Designing a minibinder for a LuxR-related regulator

How does a small protein hold on to a helical surface where aromatic rings and methionines lie among charged side chains? The nonpolar groups favor burial, while the charged ones need either water or a suitable partner. That is the problem posed by this site on a LuxR C-terminal-related transcriptional regulator from Bacillales. All the structures and changes in binding described here are computed, and none has been measured.

The target sequence is: MEKKEIEKTLKDYHWMLNSIKVMRESLNDTSQNVISQYGIEASLPKGTGKNADPVFGDVIRRQKYWKRIQKYERKIKTIQDRIHLIKDDREMEVLNWILEGKSYAWIARHMGFSERHIRRIRDAIIDKMIEKPDKPSATEKSVS

The starting binder, 64 residues long, is: MNLSKKAKRKLKTYKGLKRFFRRDLEEYGKKPADDEEAKEEREEARELIAILKKMEREVYEAAQ

A model of the two together, with the target as the first chain:
């Protein structure tokens, strides 16, 4: 896991999570409406052909949104799997506010620190999340 | 019209999501012109922004 990837995912976490909610709500509304309206227009001949089928257009839109949801869920899971690495109470509080989408200025005011100090705590969080090895492999590397 | 605290929070969230997807438009707009995935991502971002504007209108309508 690269440092830049974790940093971007932390910054975007709140918005990715909320965008998943919006996309899922949109999928539910459209699916119900398309199913109820599908049958009457299907018997009519189409002169233009390839772009006239609202059912196929909805299927394509659902595939795009589902693909984006899965992408965001993978990124969110990357952070969720690493939250347990943060043991310090101050770091955990900063992390929670970051995951709720608060700005560093807001966090600094809320906790009584400077913005620079909040950024240093964030960097410590990121460094710990990078150092999540499933297995320390130094001995295994020497054995092969 | 007096919006509830919950409705105000929803509108703030939708505004932030529009800004988030506008950033996607900028990032994917930097890709080569023949990058079909980037074209699809930009089109999706535009559609999601339009949905968010519709959801904002629905919040105002529900508050009446």
């Amino acid at each position: 896991m690269e440092k830049k990837e974790i940093e971007k995912t932390l910054k975007d976490y709140h918005w990715m999570l909320n965008s998943i909610k919006v996309m899922r709500e949109s999928l539910n509304d459209t699916s119900q409406n398309v199913i109820s309206q599908y049958g009457i227009e299907a018997s009519l001949p189409k002169g233009t052909g390839k772009n006239a089928d609202p059912v196929f257009g909805d299927v394509i839109r659902r595939q795009k949104y589902w693909k984006r949801i899965q992408k965001y869920e993978r990124k969110i899971k990357t952070i969720q799997d690493r939250i347990h690495l943060i043991k310090d109470d101050r770091e955990m509080e900063v992390l929670n506010w970051i995951l709720e989408g608060k700005s560093y200025a807001w966090i600094a005011r809320h906790m009584g620190f400077s913005e620079r100090h909040i950024r240093r705590i964030r960097d410590a969080i990121i460094d710990k999340m990078i150092e999540k090895p499933d297995k320390p492999s130094a001995t295994e590397k020497s054995v092969s | 019209m007096n919006l509830s605290k919950k409705a105000k929070r929803k509108l703030k969230t939708y505004k932030g999501l529009k800004r988030f997807f506008r950033r996607d438009l900028e990032e994917y707009g930097k890709k080569p012109a023949d990058d079909e995935e980037a074209k699809e991502e930009r089109e999706e971002a535009r559609e999601l922004i339009a949905i968010l504007k519709k959801m904002e209108r629905e919040v105002y309508e529900a508050a009446q």

Two binder helices face the target. On the first, L17, F20 and F21 lie against the patch around the target's W15 and S19. On the second, E41, E43 and E44 pair with the target's K64, R68 and K71, while L48, I51, L52 and M55 cover its V22, M23 and Y65. Each trial mutates the best design so far, called the incumbent, and is judged against it.

What happens when E44D shortens an acidic side chain on the second helix? The variant is a poorer predicted binder than the starting design. E44 rests against the target's K64 and R68 and forms a salt bridge with R68. Aspartate, one methylene shorter, bridges to K64 instead and gives up that packing, and the binder's Y28 loses its hydrogen bond to the target's K71. In this setting, the longer reach to R68 seems useful.

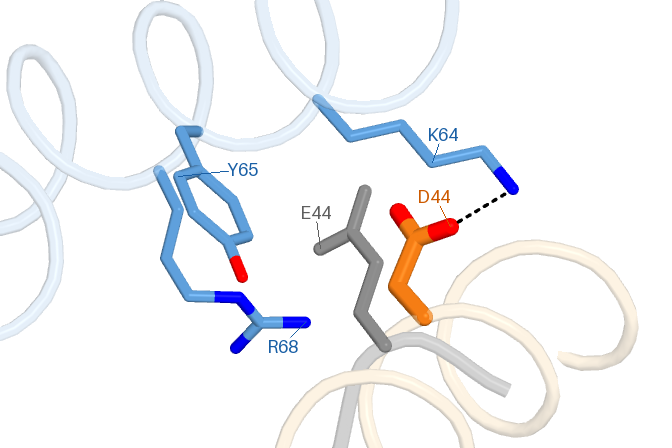
E44D is shown with the target's K64, Y65 and R68, with the old side chain in gray, the new one in orange and target residues in blue. Each close-up shows one of several predicted models, with close polar atoms joined by dashes; the text counts only contacts that most of the models share.

How do F20M and E41Q fare together? They are predicted to weaken binding greatly. In the incumbent, F20 sits among the target's D12, W15, M16 and Y72, and E41 pairs with its R68 and K71. One mutation trades a flat ring for a flexible chain, and the other removes a negative charge. The variant cannot be placed reliably on the target, and either change could be responsible.

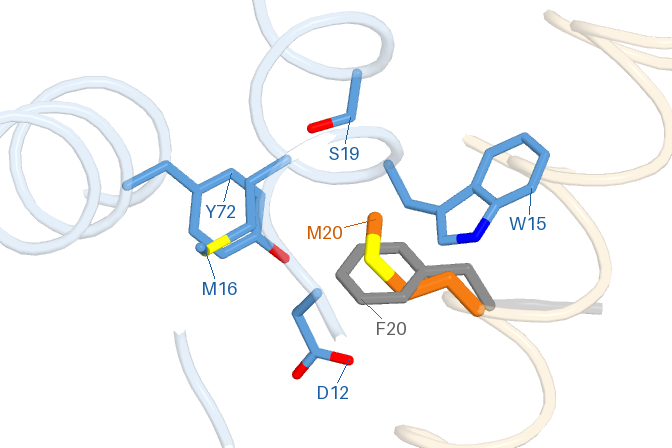
F20M is shown with the target's D12, W15, M16, S19 and Y72, with the variant laid onto the earlier design's pose.

What does L17F do on the first helix? It is predicted to be very damaging. L17 fits against the target's W15, N18 and S19, whereas the phenylalanine variant has no dependable bound arrangement. Both side chains are nonpolar, so the likely difficulty is fitting a larger, rigid ring into the space leucine occupies.

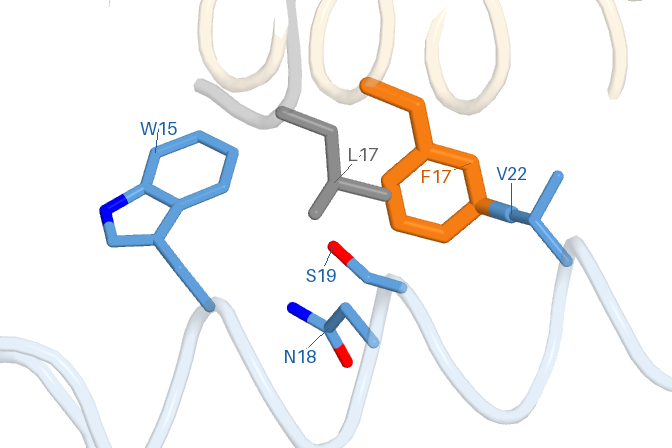
L17F is shown beside the target's W15, N18, S19 and V22.

And if F21W enlarges a nearby ring? The result is expected to be a weaker binder. F21 leans on the target's S19, while tryptophan hydrogen-bonds to that serine and reaches W15, M16 and Y72. Elsewhere, however, the binder's T13 leaves the target's N18, and a backbone hydrogen bond between the binder's E41 and the target's R68 disappears. Accommodating the indole may cost more than its new contacts return.

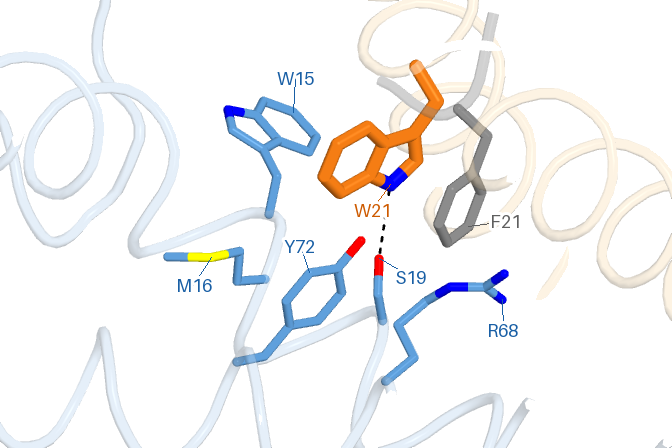
F21W is shown among the target's W15, M16, S19, R68 and Y72.

What comes of pairing L48Q with L52W on the second helix? This design is far inferior by the score. L48 lies against the target's M23, Y65 and R68, and L52 against its V22. Glutamine brings a polar amide to a largely nonpolar contact, and tryptophan adds considerable bulk. Either could disturb the fit, but there is no trustworthy model of the complex to show how.

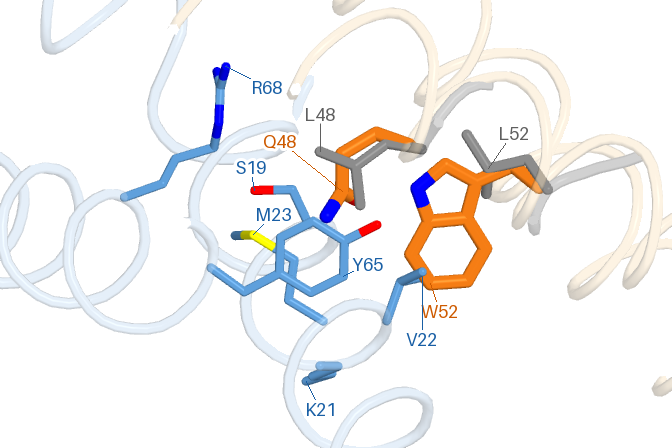
L48Q and L52W are laid onto the earlier design's pose beside the target's S19, K21, V22, M23, Y65 and R68.

How does the binder respond to F21V with E47D? It becomes a much poorer predicted binder, with no well-defined position on the target. Valine is smaller than the phenylalanine that meets the target's S19, while E47 only grazes the target's R61 and Y65 to begin with. Lost packing is one plausible cause. Another is that valine and aspartate both form helices relatively poorly.

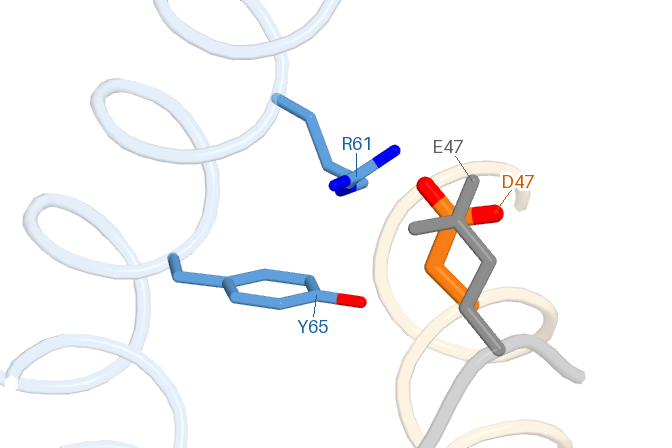
E47D is shown near the target's R61 and Y65.

What if G16D adds a side chain where there is none? The mutation is predicted to weaken binding sharply. G16, on the first helix, just brushes the target's W15, and the aspartate variant yields no convincing complex. Glycine may leave room for the indole, where aspartate would crowd it with a charge that is costly to bury.

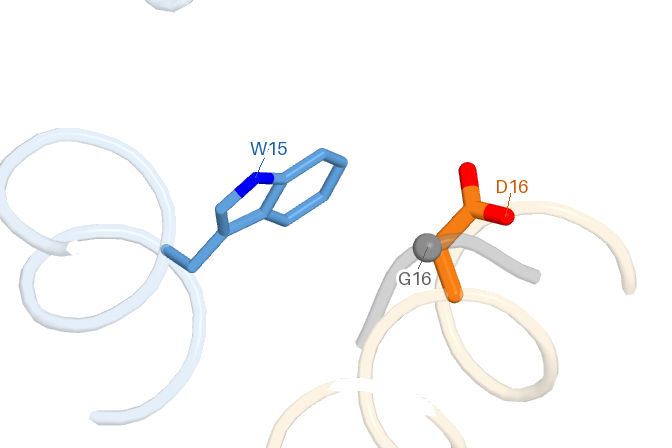
G16D is shown next to the target's W15.

What is the effect of I51L, which moves a branch point on the second helix? It is predicted to strengthen binding, and this variant becomes the incumbent. I51 contacts the target's Y65, and leucine keeps that contact while extending to V22 and S26. The broader fit appears to outweigh the loss of hydrogen bonds from the binder's Y28 and E41 to the target's K71 and R68, respectively.

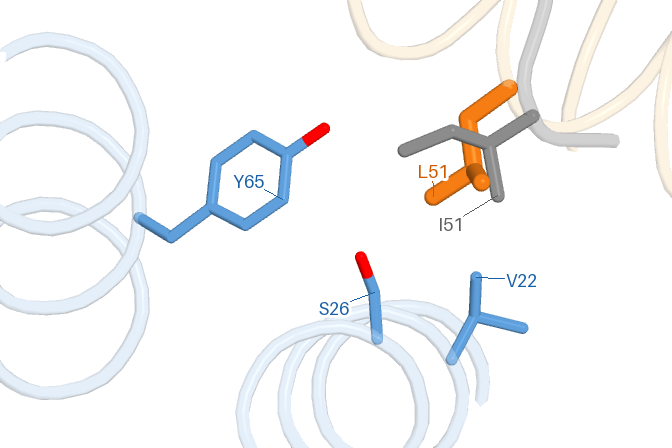
I51L is shown with the target's V22, S26 and Y65.

How does E44D behave with L51 in place? It is predicted to be tolerated, with no clear gain, so E44 stays. Here glutamate lies against the target's K64 and Y65 and pairs with R68. Aspartate forms salt bridges with both K64 and R68, although the binder's F20 loses contact with the target's M16. Keeping the bridge to R68 may be why the same mutation costs less than it does in the starting design.

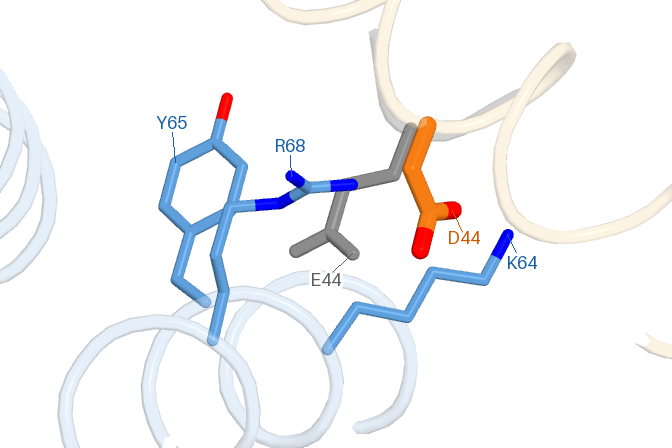
E44D in the L51 design is shown with the target's K64, Y65 and R68.

What follows when E47I replaces a charge with a hydrocarbon? Predicted binding is about the same, and the incumbent keeps E47. This second-helix glutamate now forms a salt bridge with the target's K64, whereas isoleucine settles against its Y65. The two kinds of contact may be worth roughly the same here.

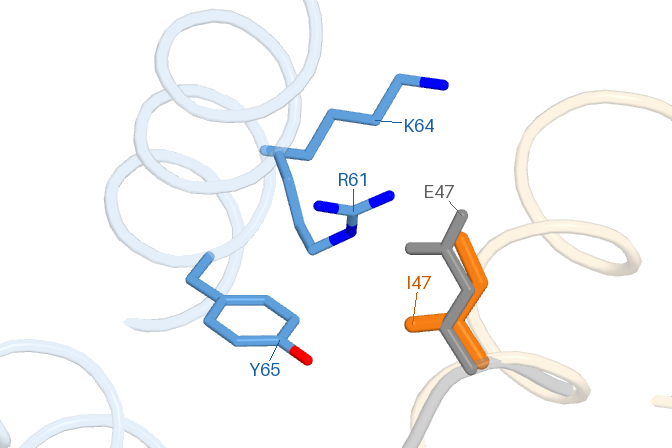
E47I is shown beside the target's R61, K64 and Y65.

What about two isoleucines on the first helix, T13I and D24I? The pair is predicted to be advantageous, and both mutations join L51 in the incumbent. Position 13 touches the target's N18 before and after. D24 gives up a salt bridge with the target's R68, leaving I24 only skimming R68 and Y72, and the binder's F20 loses its contact with the target's M16. These contacts do not explain the gain, and this trial alone cannot assign it to either mutation.

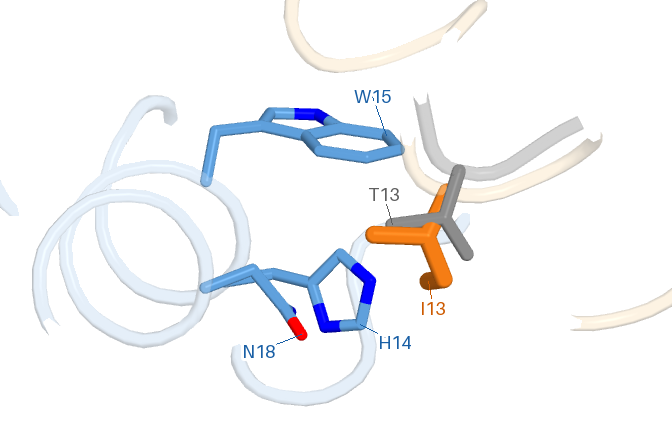
T13I is shown with the target's H14, W15 and N18.

How do the charge changes L17K and R23E play out? The variant is expected to be a far weaker binder, and its placement on the target is uncertain. L17 is now surrounded by the target's W15, N18, S19 and V22, where a lysine charge would probably be poorly solvated. R23 pairs with the target's D12 while lying close to its positive K11. Glutamate could suit K11 but would repel D12, so both mutations are possible causes.

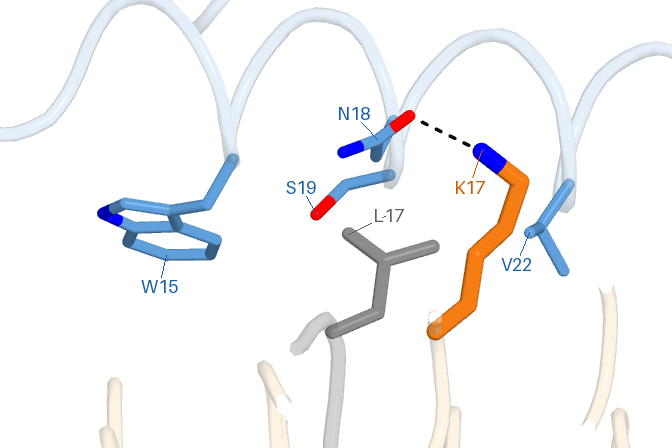
L17K is shown among the target's W15, N18, S19 and V22.

Where does I24Y combined with E47D lead? It gives a much poorer predicted binder. Tyrosine gains a hydrogen bond to the target's Y72, but aspartate loses the bridge to its K64 and finds no lasting partner. Since E47I also gives up that bridge and is tolerated, its loss alone seems an insufficient explanation. The bulk of tyrosine or the low helix preference of aspartate may contribute.

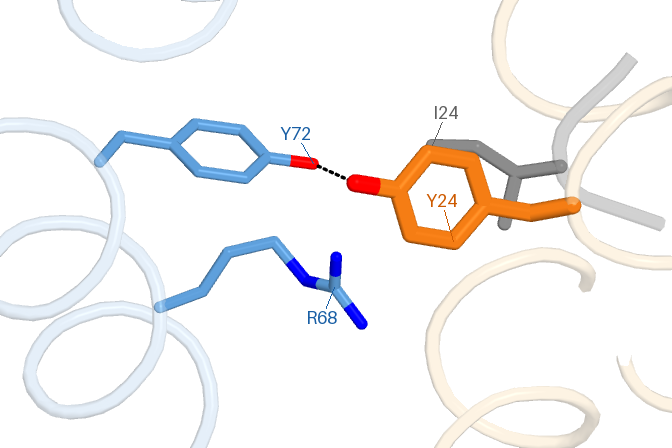
I24Y is shown with the target's R68 and Y72.

What results from F20Y together with E41Q? The combination is predicted to be severely damaging. Tyrosine stays against the target's D12 and W15 and hydrogen-bonds to D12, but leaves Y72. Glutamine loses the salt bridges to the target's R68 and K71. Other contacts shift too: the binder's K10 and E44 pair with the target's E25 and K71, respectively, while its L48 comes off the target's Y65. E41Q has now accompanied two large losses, but each time alongside a change at F20, so its own share is unknown.

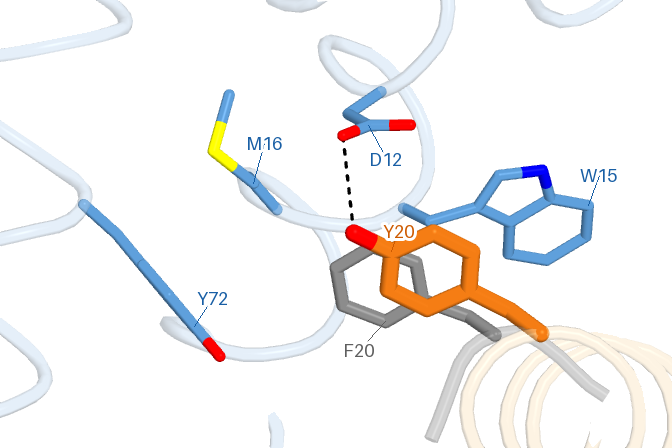
F20Y is shown beside the target's D12, W15, M16 and Y72.

What happens when E41L and L51N change polarity at two points on the second helix? The design is far inferior by the score. L41 meets the target's W15 in place of the salt bridges to R68 and K71. N51 hydrogen-bonds to the target's Y65, where leucine rests against both S26 and Y65. The whole binder sits differently, so these new contacts probably reflect a rearranged interface more than local exchanges.

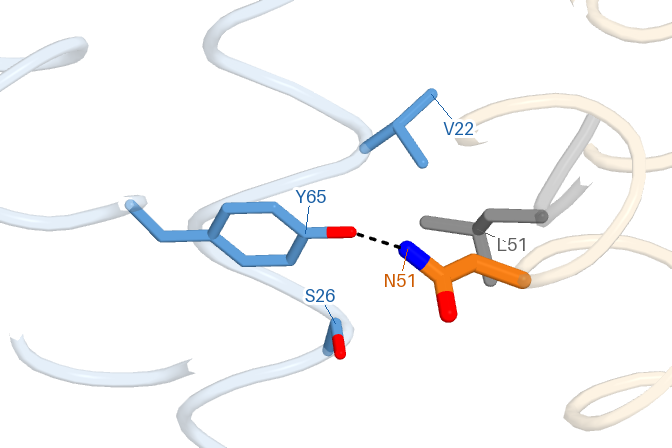
L51N is shown with the target's V22, S26 and Y65.

Does it matter if I13T restores the original threonine? Predicted binding is essentially unchanged, and I13 is retained. Either side chain lies against the target's N18, consistent with their similar branched shapes. Because this variant still carries I24, the earlier gain from the two isoleucines most likely comes from D24I. Perhaps that mutation avoids the cost of partly burying an aspartate, though the contacts cannot confirm it.

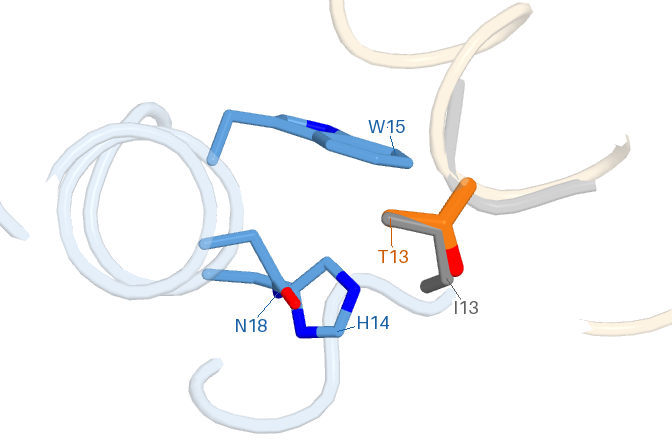
I13T is shown near the target's H14, W15 and N18.

The best design overall carries T13I, D24I and I51L. It has a confidently modelled interface and is expected to be a much stronger binder than the starting design.

Its sequence is: MNLSKKAKRKLKIYKGLKRFFRRILEEYGKKPADDEEAKEEREEARELIALLKKMEREVYEAAQ

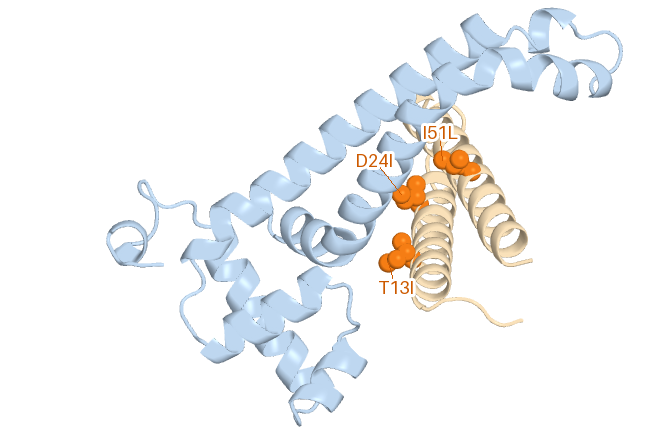
The final complex is shown with the target in pale blue, the binder in pale orange and the side chains from T13I, D24I and I51L as orange spheres.

What, then, does this target want from a binder? The predictions favor closely fitted nonpolar side chains bordered by complementary charges. On the first helix, that means leucine at 17 and phenylalanines at 20 and 21 over the target's W15 and S19 patch, with glycine at 16 and apparently isoleucine at 24. On the second, leucines at 48, 51 and 52, along with M55, cover the target's V22, M23, S26 and Y65. Around this core, the binder's E41 and E44 pair with the target's R68 and K71, its R23 with the target's D12, and its E27 with the target's K8. Position 13 accepts threonine or isoleucine, position 47 accepts glutamate or isoleucine, and aspartate at 44 depends on context.

The predictions most directly disfavor larger aromatic side chains at 17 and 21 and aspartate at 16. Paired mutations also suggest caution about replacing F20, shrinking F21, neutralizing E41, shortening E47, reversing the charge at 23, adding large rings at 24 or 52, or putting polar side chains at 17, 48 or 51.